The target was thioredoxin from Bacillaceae.

Target sequence: MIEFSTLDEIEQVIHSQPLVLVYISRENCSVCHALLPQVECILEDFKEVTGIFLSADKLPEAASRFEVLTAPAVLLYADGKEKWRGARFIQQMELRHQLTQWTNALK

Starting antibody Fv, numbered sequentially along each chain: VH: EVQLQQSGAELVRAGSSVKMSCKASGYIFELSFMNWVKQRPGQGLEWIGYIFLGDGKTKYNEKFKGKTTLTVDKSSSTAYMQLRSLTSEDSAVYFCARYDLGDPDSLKFYWGQGTTLTVSS VL: DISMTQGTSSLSARLGDRVTISCRASQDINGNLNWYQQKPDGTVSLLIYYASNLQSGVPSRFSGSGSGTDYSLTISTLEQEDIATYFCQQYFTTRLTFGGGTKLEIK

In silico complex, binder last:
Amino acid sequence: MIEFSTLDEIEQVIHSQPLVLVYISRENCSVCHALLPQVECILEDFKEVTGIFLSADKLPEAASRFEVLTAPAVLLYADGKEKWRGARFIQQMELRHQLTQWTNALK
Amino acid sequence: EVQLQQSGAELVRAGSSVKMSCKASGYIFELSFMNWVKQRPGQGLEWIGYIFLGDGKTKYNEKFKGKTTLTVDKSSSTAYMQLRSLTSEDSAVYFCARYDLGDPDSLKFYWGQGTTLTVSS
Amino acid sequence: DISMTQGTSSLSARLGDRVTISCRASQDINGNLNWYQQKPDGTVSLLIYYASNLQSGVPSRFSGSGSGTDYSLTISTLEQEDIATYFCQQYFTTRLTFGGGTKLEIK
């Protein structure tokens, strides 16, 4: 996953790429650190999906922009529009289902 | 432990404005949504809006847009709500309620004690 | 907006009774539901978050359950101090909404 330093860069990717996954993390968050490698492993099977990583500690305005109340959060964008979000305890099977559904929709 | 201390009861005339405060006892946490909630006597809770403490960005319930202004002073760890053009319908208890963005293993959510507003004609 | 409906505005029960309070959301909120207790003095306290997680310091006689649109708060053994009004509240979106409340009285 790619980490950007500004919201403007993230917005540009969301609106320019057909499928974007946004991973929103915190530095003091054990669940966030445990989930991250699982999401990265899943994304290896979905190369059509652009992965973005951000830390709300480094980019606090992302919490407001994406309206995130808990971390970690995983947001899926298709054609610049949010289509799905997982928050709190994100199931790998549900994430794979969503990624499969949306990558198939682009075919 | 974070505590939210709200300003004292207010008695004001219809047509005027009021500004009430909500002070955090600890430091201001930038990853926080400070919400405001209205409760009329004998009625339920109604969300007014929030201010995100990290960037000062606000979001309002459409019903309260134009009535309400939310601000924060980070140096004093204090959030403010201003209500304008007061009517008897604005007579209520107003709570501040702070959500801190956190680990999903616990919800960090804190309520103030409420500020009673009475609007006289 | 997501409307929250509590099926009963007032409930009377005896000390020691098992009490269940229901809450229904107008759409699936994926477990993003809190339960609050408001004491007669006006004090509001969080009891349950994410539908079923007991807040620290809350007695174990309180429990929450449900998923999708249908949620419940249960008090296994009613005690005198449980005289209060109970609200559900969704946080699936940052536009928070509350149930109308259920006033619990001891007969």
């Amino acid at each position: 996953m790619i980490e950007f330093s500004t919201l403007d860069e993230i917005e540009q990717v969301i609106h320019s790429q057909p499928l974007v996954l946004v991973y929103i993390s915190r530095e003091n968050c054990s669940v966030c650190h445990a989930l991250l490698p699982q999401v990265e492993c899943i994304l290896e099977d979905f190369k059509e999906v652009t992965g973005i990583f951000l830390s709300a500690d480094k980019l606090p305005e992302a919490a407001s922009r994406f309206e995130v109340l808990t971390a970690p959060a995983v947001l899926l964008y298709a054609d610049g529009k949010e289509k799905w979000r997982g928050a709190r305890f994100i199931q790998q099977m549900e994430l794979r289902h969503q990624l499969t559904q949306w990558t198939n929709a682009l075919k | 432990e974070v505590q939210l201390q709200q300003s004292g009861a207010e008695l004001v005339r219809a047509g005027s404005s009021v500004k009430m405060s909500c002070k955090a006892s600890g430091y201001i946490f930038e990853l926080s949504f400070m919400n405001w909630v209205k409760q009329r006597p004998g009625q339920g809770l109604e969300w007014i809006g929030y201010i995100f403490l990290g960037d000062g960005k606000t979001k309002y319930n459409e019903k309260f847009k134009g009535k309400t202004t939310l601000t924060v002073d980070k140096s004093s760890s204090t959030a403010y709500m201003q209500l304008r053009s007061l009517t008897s319908e604005d007579s209520a208890v107003y709570f501040c309620a702070r959500y801190d963005l956190g680990d999903p293993d616990s919800l960090k959510f804190y309520w103030g004690q409420g500020t009673t507003l009475t609007v006289s004609s | 907006d997501i409307s929250m409906t509590q099926g009963t505005s007032s409930l009377s029960a005896r000390l020691g009774d098992r009490v269940t309070i229901s809450c229904r959301a107008s759409q699936d909120i994926n477990g993003n539901l809190n339960w609050y207790q408001q004491k007669p003095d006006g004090t509001v306290s969080l009891l349950i978050y994410y539908a079923s997680n007991l807040q620290s310091g809350v007695p174990s006689r309180f429990s929450g359950s449900g998923s999708g649109t249908d949620y419940s708060l249960t008090i296994s053994t009613l005690e005198q101090e449980d005289i209060a009004t109970y609200f559900c509240q969704q946080y699936f979106t940052t536009r928070l909404t509350f149930g109308g409340g259920t006033k619990l009285e001891i007969k």

All structures and binding effects here were computed rather than measured, so they may be mistaken.

## Candidate 1

Heavy-chain F29->L + F33->L + D55->T + light-chain Y50->E underperformed the starting sequence in silico by a wide margin. Heavy-chain F33, in CDR-H1, had rested against target S64, V68 and L69, whereas the smaller leucine only grazed L69. Heavy-chain positions 29 and 55 lost marginal contacts, and light-chain E50 formed a salt bridge with target R88. Reduced hydrophobic packing was a plausible cause, though no mutation was tested alone.

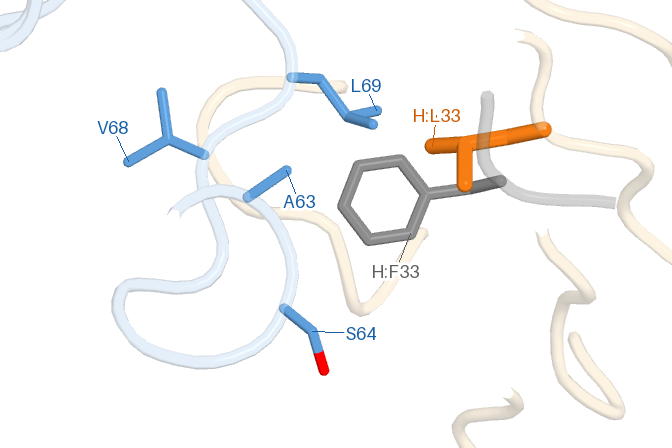
Heavy-chain F33->L beside target A63, S64, V68 and L69, with the old side chain gray, the new one orange and the target blue. Dashes in these pictures mark polar contacts in a single prediction; the text counts only contacts that most of the models share.

## Candidate 2

With heavy-chain K57->R + D100->K + D105->L + light-chain Y50->Q, the design heavily underperformed the parent sequence in silico. No reliable pose emerged, leaving the new contacts unknown. The heavy-chain residues had only brushed the target, but light-chain Y50 had packed against target R88. Losing that ring may have hurt, as may making CDR-H3 more positive near target arginines.

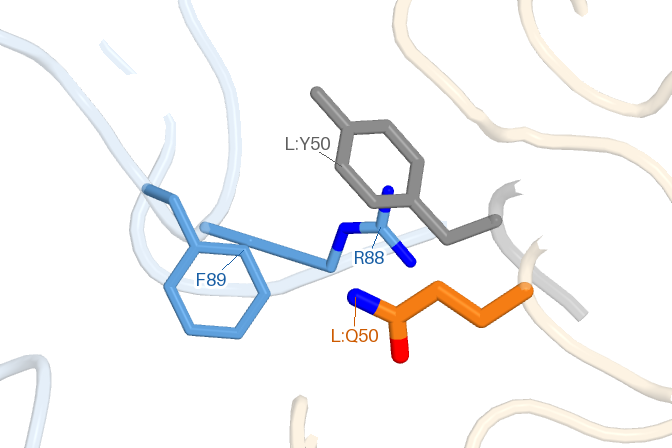
Light-chain Y50->Q near target R88 and F89.

## Candidate 3

Heavy-chain F33->Y + D100->A + D103->Y + light-chain Y50->F underperformed in silico. Heavy-chain Y33 exchanged packing for hydrogen bonds to the backbone of target A63 and V68, while heavy-chain A100 made no steady contact. Heavy-chain Y103 settled against target V31 as heavy-chain P104 lost it, and light-chain F50 added target F89. The new contacts apparently did not repay what was disturbed.

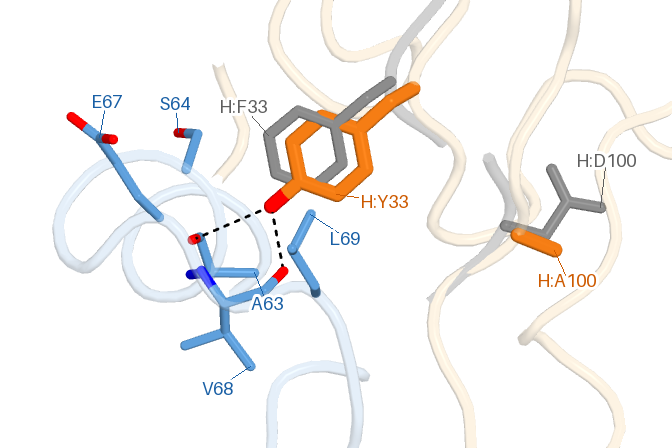
Heavy-chain F33->Y + D100->A with target A63, S64, E67, V68 and L69.

## Candidate 4

Next came heavy-chain L101->E + D103->M + light-chain Y50->R, which severely underperformed in silico and could not be placed with confidence. Heavy-chain L101 had nestled among target R26, V68, L69 and T70, a partly hydrophobic spot where burying a glutamate could be costly. Light-chain R50 may also have repelled target R88, on which the tyrosine had rested.

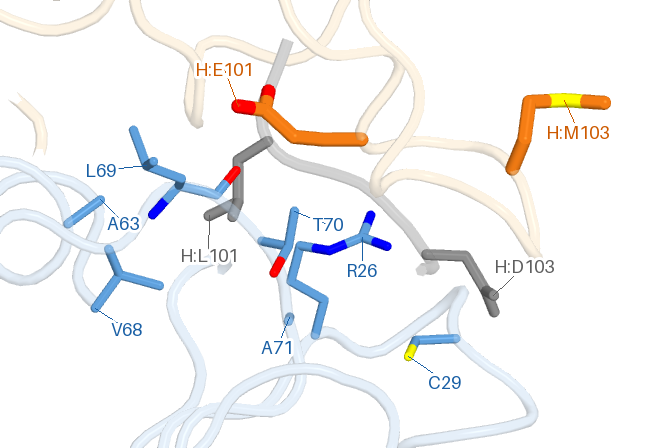
Heavy-chain L101->E + D103->M among target R26, C29 and V68 through A71.

## Candidate 5

Heavy-chain F29->L + Y99->N + light-chain N32->L outperformed the parent sequence in silico. Light-chain N32, in CDR-L1, had lacked a steady contact, but leucine packed against target T70, whose methyl group suits a nonpolar neighbor. Heavy-chain N99 gave up most of the tyrosine's contact with target L69, and heavy-chain L29 no longer brushed target R26. The added packing may have outweighed those losses, although its contribution was not isolated. All three mutations entered the parent sequence.

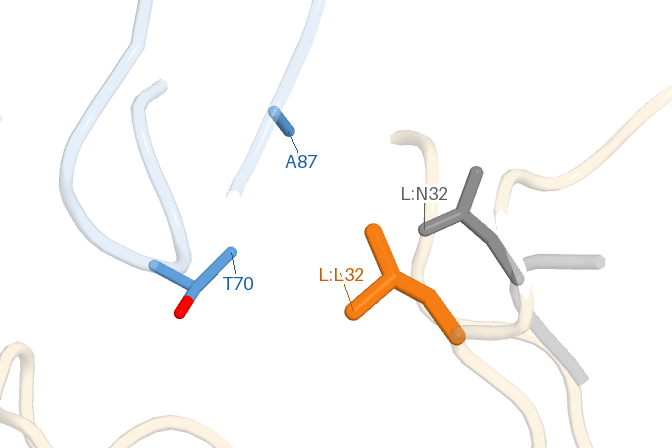
Light-chain N32->L beside target T70 and A87.

## Candidate 6

On its own, heavy-chain F33->N greatly underperformed the new parent sequence in silico. The phenylalanine had covered target V68 and L69, while asparagine scarcely reached L69. Heavy-chain L101 also lost its packing against target A71. This suggested that a small polar side chain was a poor partner for the target's hydrophobic loop.

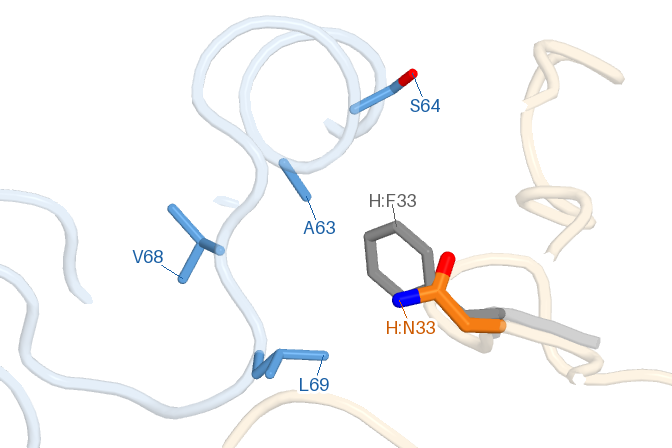
Heavy-chain F33->N facing target A63, S64, V68 and L69.

## Candidate 7

In silico, heavy-chain F33->P + F52->K + L101->Y + light-chain T94->I underperformed by a large margin, without a dependable pose. The original heavy-chain residues had supplied nonpolar packing from target P60 to A71, and light-chain T94 had hydrogen-bonded to target E67, which an isoleucine side chain cannot do. Too much changed to single out one cause.

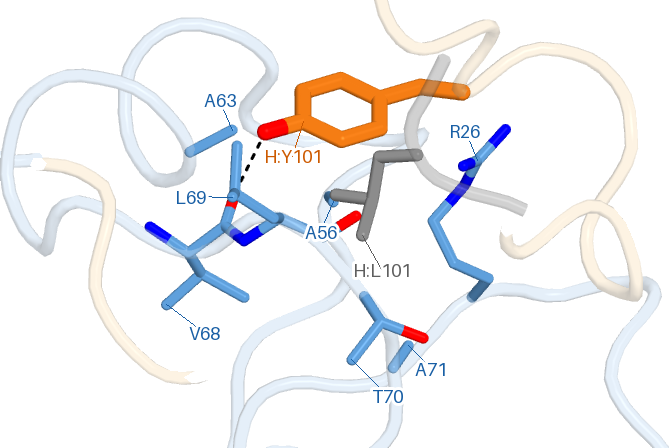
Heavy-chain L101->Y amid target R26, A56, A63 and V68 through A71.

## Candidate 8

Heavy-chain F33->G + D55->L + D103->N + L107->F substantially underperformed in silico, and its placement was uncertain. Glycine removed the ring over target V68 and L69, and leucine could not reproduce heavy-chain D55's hydrogen bond to target S64. Heavy-chain D103 had formed a salt bridge with target R88, which neutral asparagine could not keep, while heavy-chain L107 had packed against that same arginine.

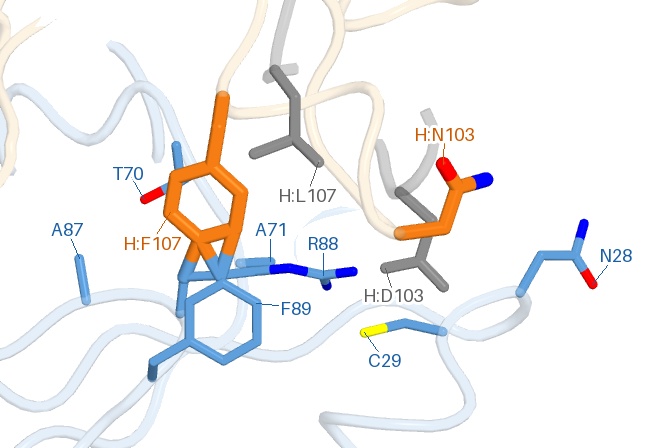
Heavy-chain D103->N + L107->F near target N28, C29, T70 and R88.

## Candidate 9

The combination of heavy-chain E30->W + D55->L + K59->F + light-chain Y91->H strongly underperformed in silico. With no trustworthy pose, only the old contacts offered clues. Heavy-chain E30 and light-chain Y91 had been peripheral, but heavy-chain D55 had hydrogen-bonded to target S64, and heavy-chain K59 had paired with the charge of target E67. Hydrophobic replacements probably left those polar groups without partners.

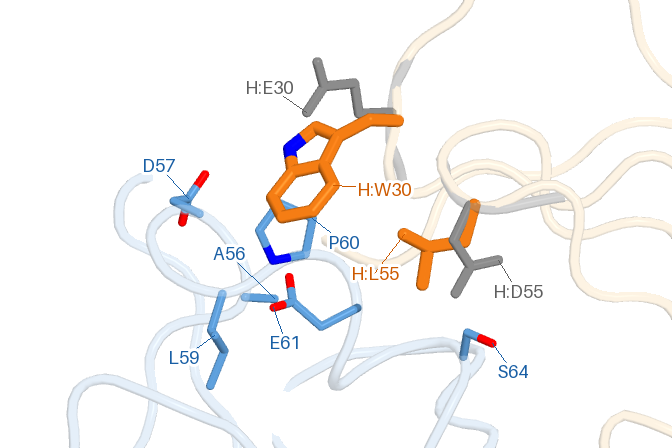
Heavy-chain D55->L + E30->W, laid onto the parent sequence's pose, near target D57, P60, E61 and S64.

## Candidate 10

Heavy-chain D55->S + S106->Y + light-chain T94->S underperformed sharply in silico and gave no reliable complex. Heavy-chain S106 had sat against target T70 and hydrogen-bonded to it, so tyrosine may have been too bulky there. The new serines, though polar, were smaller than the residues that had met target S64, E67 and L69.

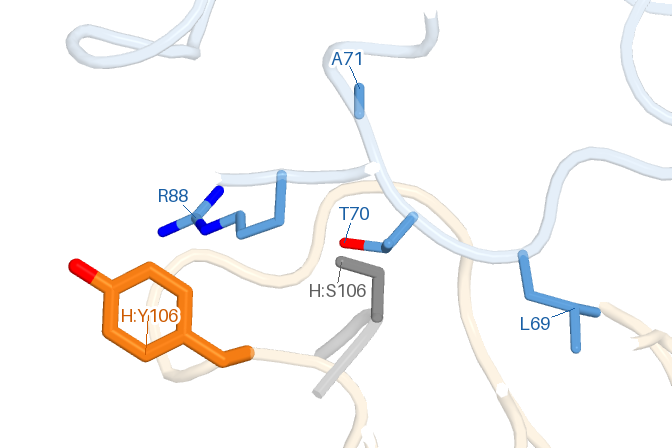
Heavy-chain S106->Y, overlaid on the parent sequence's pose, with target L69, T70, A71 and R88.

## Candidate 11

Carrying heavy-chain F52->W + D103->F + S106->Y + light-chain T94->L, this candidate greatly underperformed in silico. Its pose was unresolved, but the larger aromatic side chains could have crowded the interface. The mutations also removed the polar groups that had engaged target S30, R88, T70 and E67.

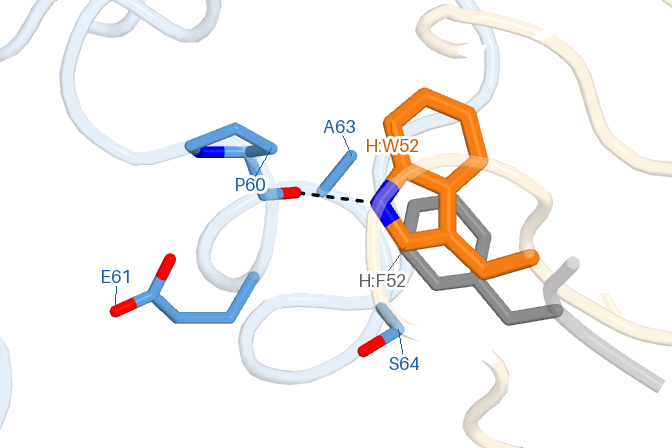
Heavy-chain F52->W beside target P60, E61, A63 and S64.

## Candidate 12

The single mutation heavy-chain S106->D outperformed the parent sequence in silico and was carried forward. Its own contacts did not explain why: serine had packed against and hydrogen-bonded to target T70, whereas aspartate had no steady partner. Among several gains and losses elsewhere, heavy-chain G102 formed a backbone hydrogen bond with target A71. A shift in CDR-H3, or a more favorable charge near target R88, might have contributed.

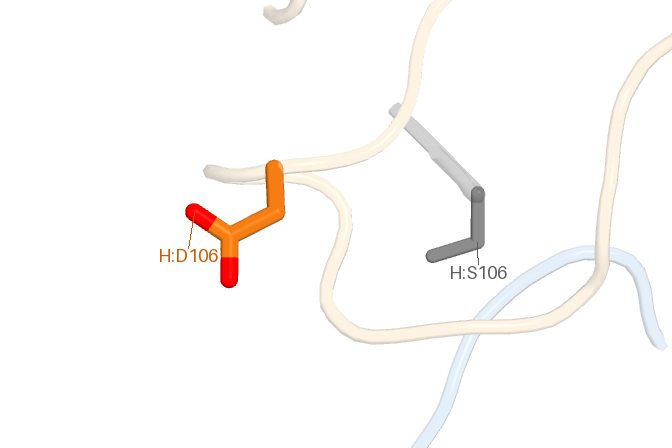
Heavy-chain S106->D, with the old binder laid onto the new pose and no target residue near enough to draw.

## Candidate 13

Heavy-chain F33->W + K59->R + L101->F + light-chain Y91->S heavily underperformed the updated parent sequence in silico. Heavy-chain F101 reached further, adding target A56, A63 and A71, and heavy-chain R59 kept the salt bridge to target E67. However, heavy-chain W33 lost target V68, light-chain S91 lost target T70, and heavy-chain G102's backbone bond disappeared. The bigger rings may have added contacts at their neighbors' expense.

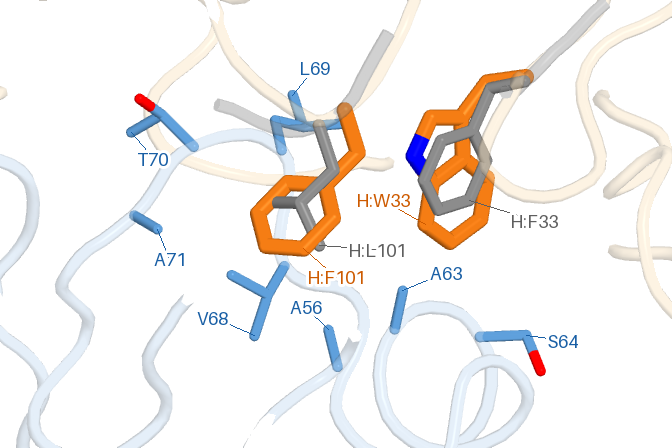
Heavy-chain L101->F + F33->W with target A56, A63, S64 and V68 through A71.

## Candidate 14

With heavy-chain I28->L + G56->D + L107->G + light-chain N30->Q, the design outperformed in silico and became the parent sequence. Light-chain N30 had hydrogen-bonded to the backbone of target A87, and the longer glutamine reached that of R85 too. Heavy-chain positions 28 and 56 made no steady contact before or after. Heavy-chain G107 gave up packing against target T70, while heavy-chain D103 gained packing against target C29. Either the glutamine's reach or a more flexible CDR-H3 could have helped.

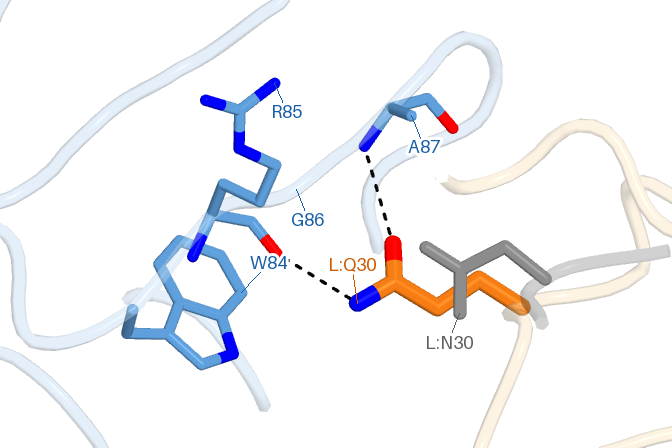
Light-chain N30->Q along target W84, R85, G86 and A87.

## Candidate 15

Light-chain F92->L underperformed that parent sequence in silico. Both side chains packed against target R85, but heavy-chain E30 and L101 lost their packing against target P60 and V68, respectively. A flat ring may have suited the arginine better than a branched leucine, though the local contacts did not settle this.

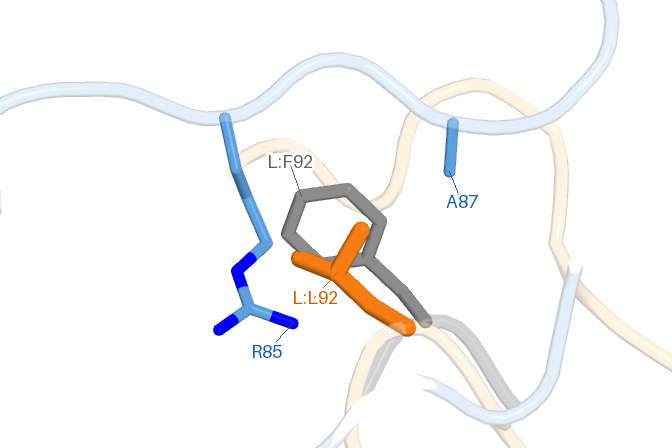
Light-chain F92->L next to target R85 and A87.

## Candidate 16

In silico, heavy-chain D55->F + G102->A + D103->S underperformed by a wide margin. Heavy-chain D103 had hydrogen-bonded to target N28 and S30 and formed a salt bridge with R88, whereas serine merely grazed target C29. Heavy-chain F55 packed against target P60 and E61 but forfeited the hydrogen bond to S64, and heavy-chain position 102 remained marginal. Dismantling the polar network seemed the likeliest cost.

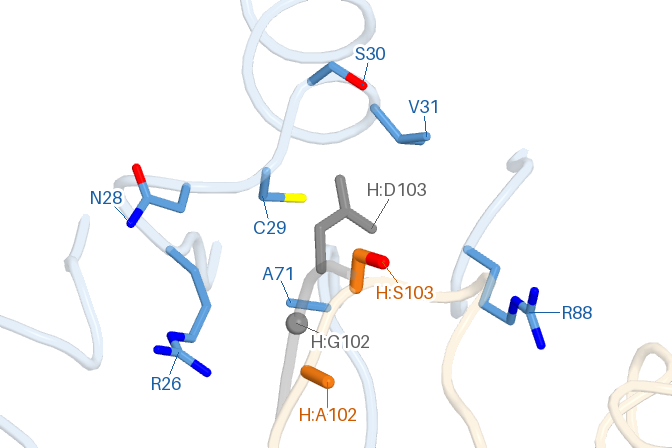
Heavy-chain D103->S + G102->A near target R26, N28, C29, S30 and R88.

## Candidate 17

Heavy-chain F52->R, tested alone, severely underperformed in silico. The phenylalanine had lain across target P60, A63 and S64 on a helix. Arginine kept A63 and S64 and added hydrogen bonds to S64 and the P60 backbone, but no longer packed against the proline. Those bonds apparently could not replace the fit of a nonpolar ring.

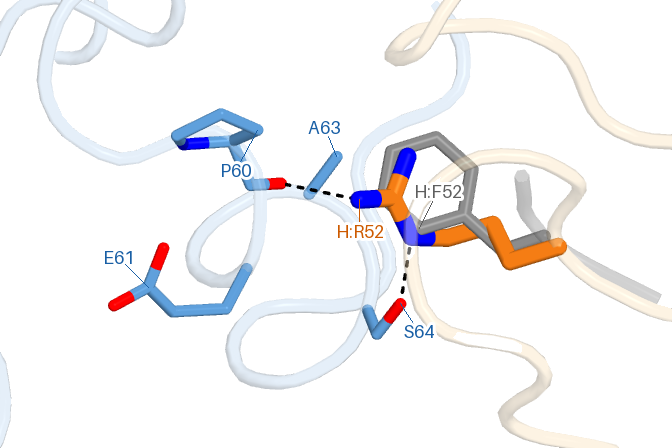
Heavy-chain F52->R against target P60, E61, A63 and S64.

## Candidate 18

Heavy-chain G54->A roughly matched the parent sequence in silico and was not kept. Glycine and alanine both only skimmed target P60. Although nearby contacts shifted, this edge of the interface seemed to tolerate a methyl group without benefiting from it.

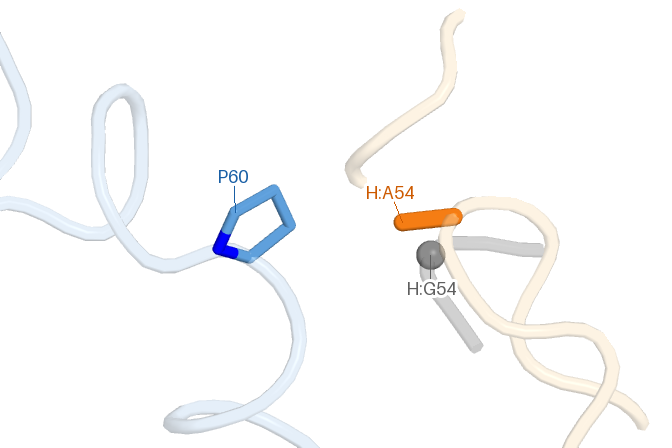
Heavy-chain G54->A near target P60.

## The resulting design

Candidate 14 was the best overall and far outperformed the start in silico, with a confidently predicted interface. It carried heavy-chain I28->L + F29->L + G56->D + Y99->N + S106->D + L107->G + light-chain N30->Q + N32->L.

Final sequence: VH: EVQLQQSGAELVRAGSSVKMSCKASGYLLELSFMNWVKQRPGQGLEWIGYIFLGDDKTKYNEKFKGKTTLTVDKSSSTAYMQLRSLTSEDSAVYFCARNDLGDPDDGKFYWGQGTTLTVSS VL: DISMTQGTSSLSARLGDRVTISCRASQDIQGLLNWYQQKPDGTVSLLIYYASNLQSGVPSRFSGSGSGTDYSLTISTLEQEDIATYFCQQYFTTRLTFGGGTKLEIK

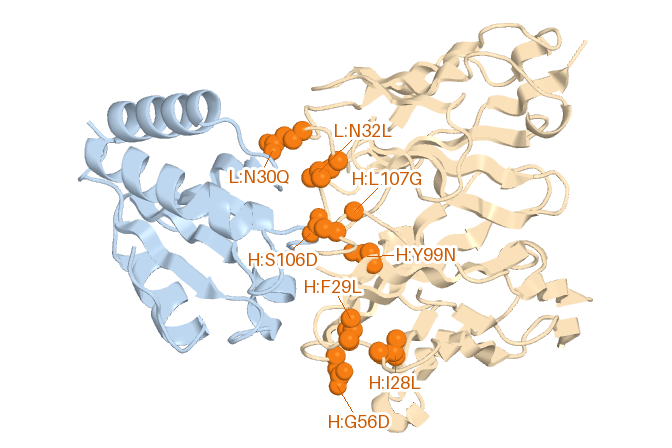
The final complex, with the target pale blue, the binder pale orange and side chains that differ from the start as orange spheres.

## What the predictions favored

The predictions favored a close-fitting hydrophobic center: heavy-chain F33 over target V68 and L69, heavy-chain F52 on the target's P60 helix, and heavy-chain L101 along target V68 through A71. Single mutations supported both phenylalanines, while L101 was only changed in combinations. On the light chain, the preferred design placed nonpolar L32 against target T70 and A87, and aromatic Y50 and F92 against target R88 and R85, respectively.

Around that center, they favored matched polar partners. Heavy-chain D55 met target S64, heavy-chain K59 and light-chain T94 met target E67, and light-chain Q30 reached the target backbone at R85 and A87. Acidic side chains suited target R88, which formed salt bridges with heavy-chain D103 and, in the final model, with the initially unpartnered heavy-chain D106.

The changes to avoid, according to the predictions, were trading the central rings for polar or charged side chains, enlarging several central residues at once, and stripping out the polar partners, although the last two lessons rested on combined mutations. Extra contacts did not reliably help when they came at the cost of existing packing.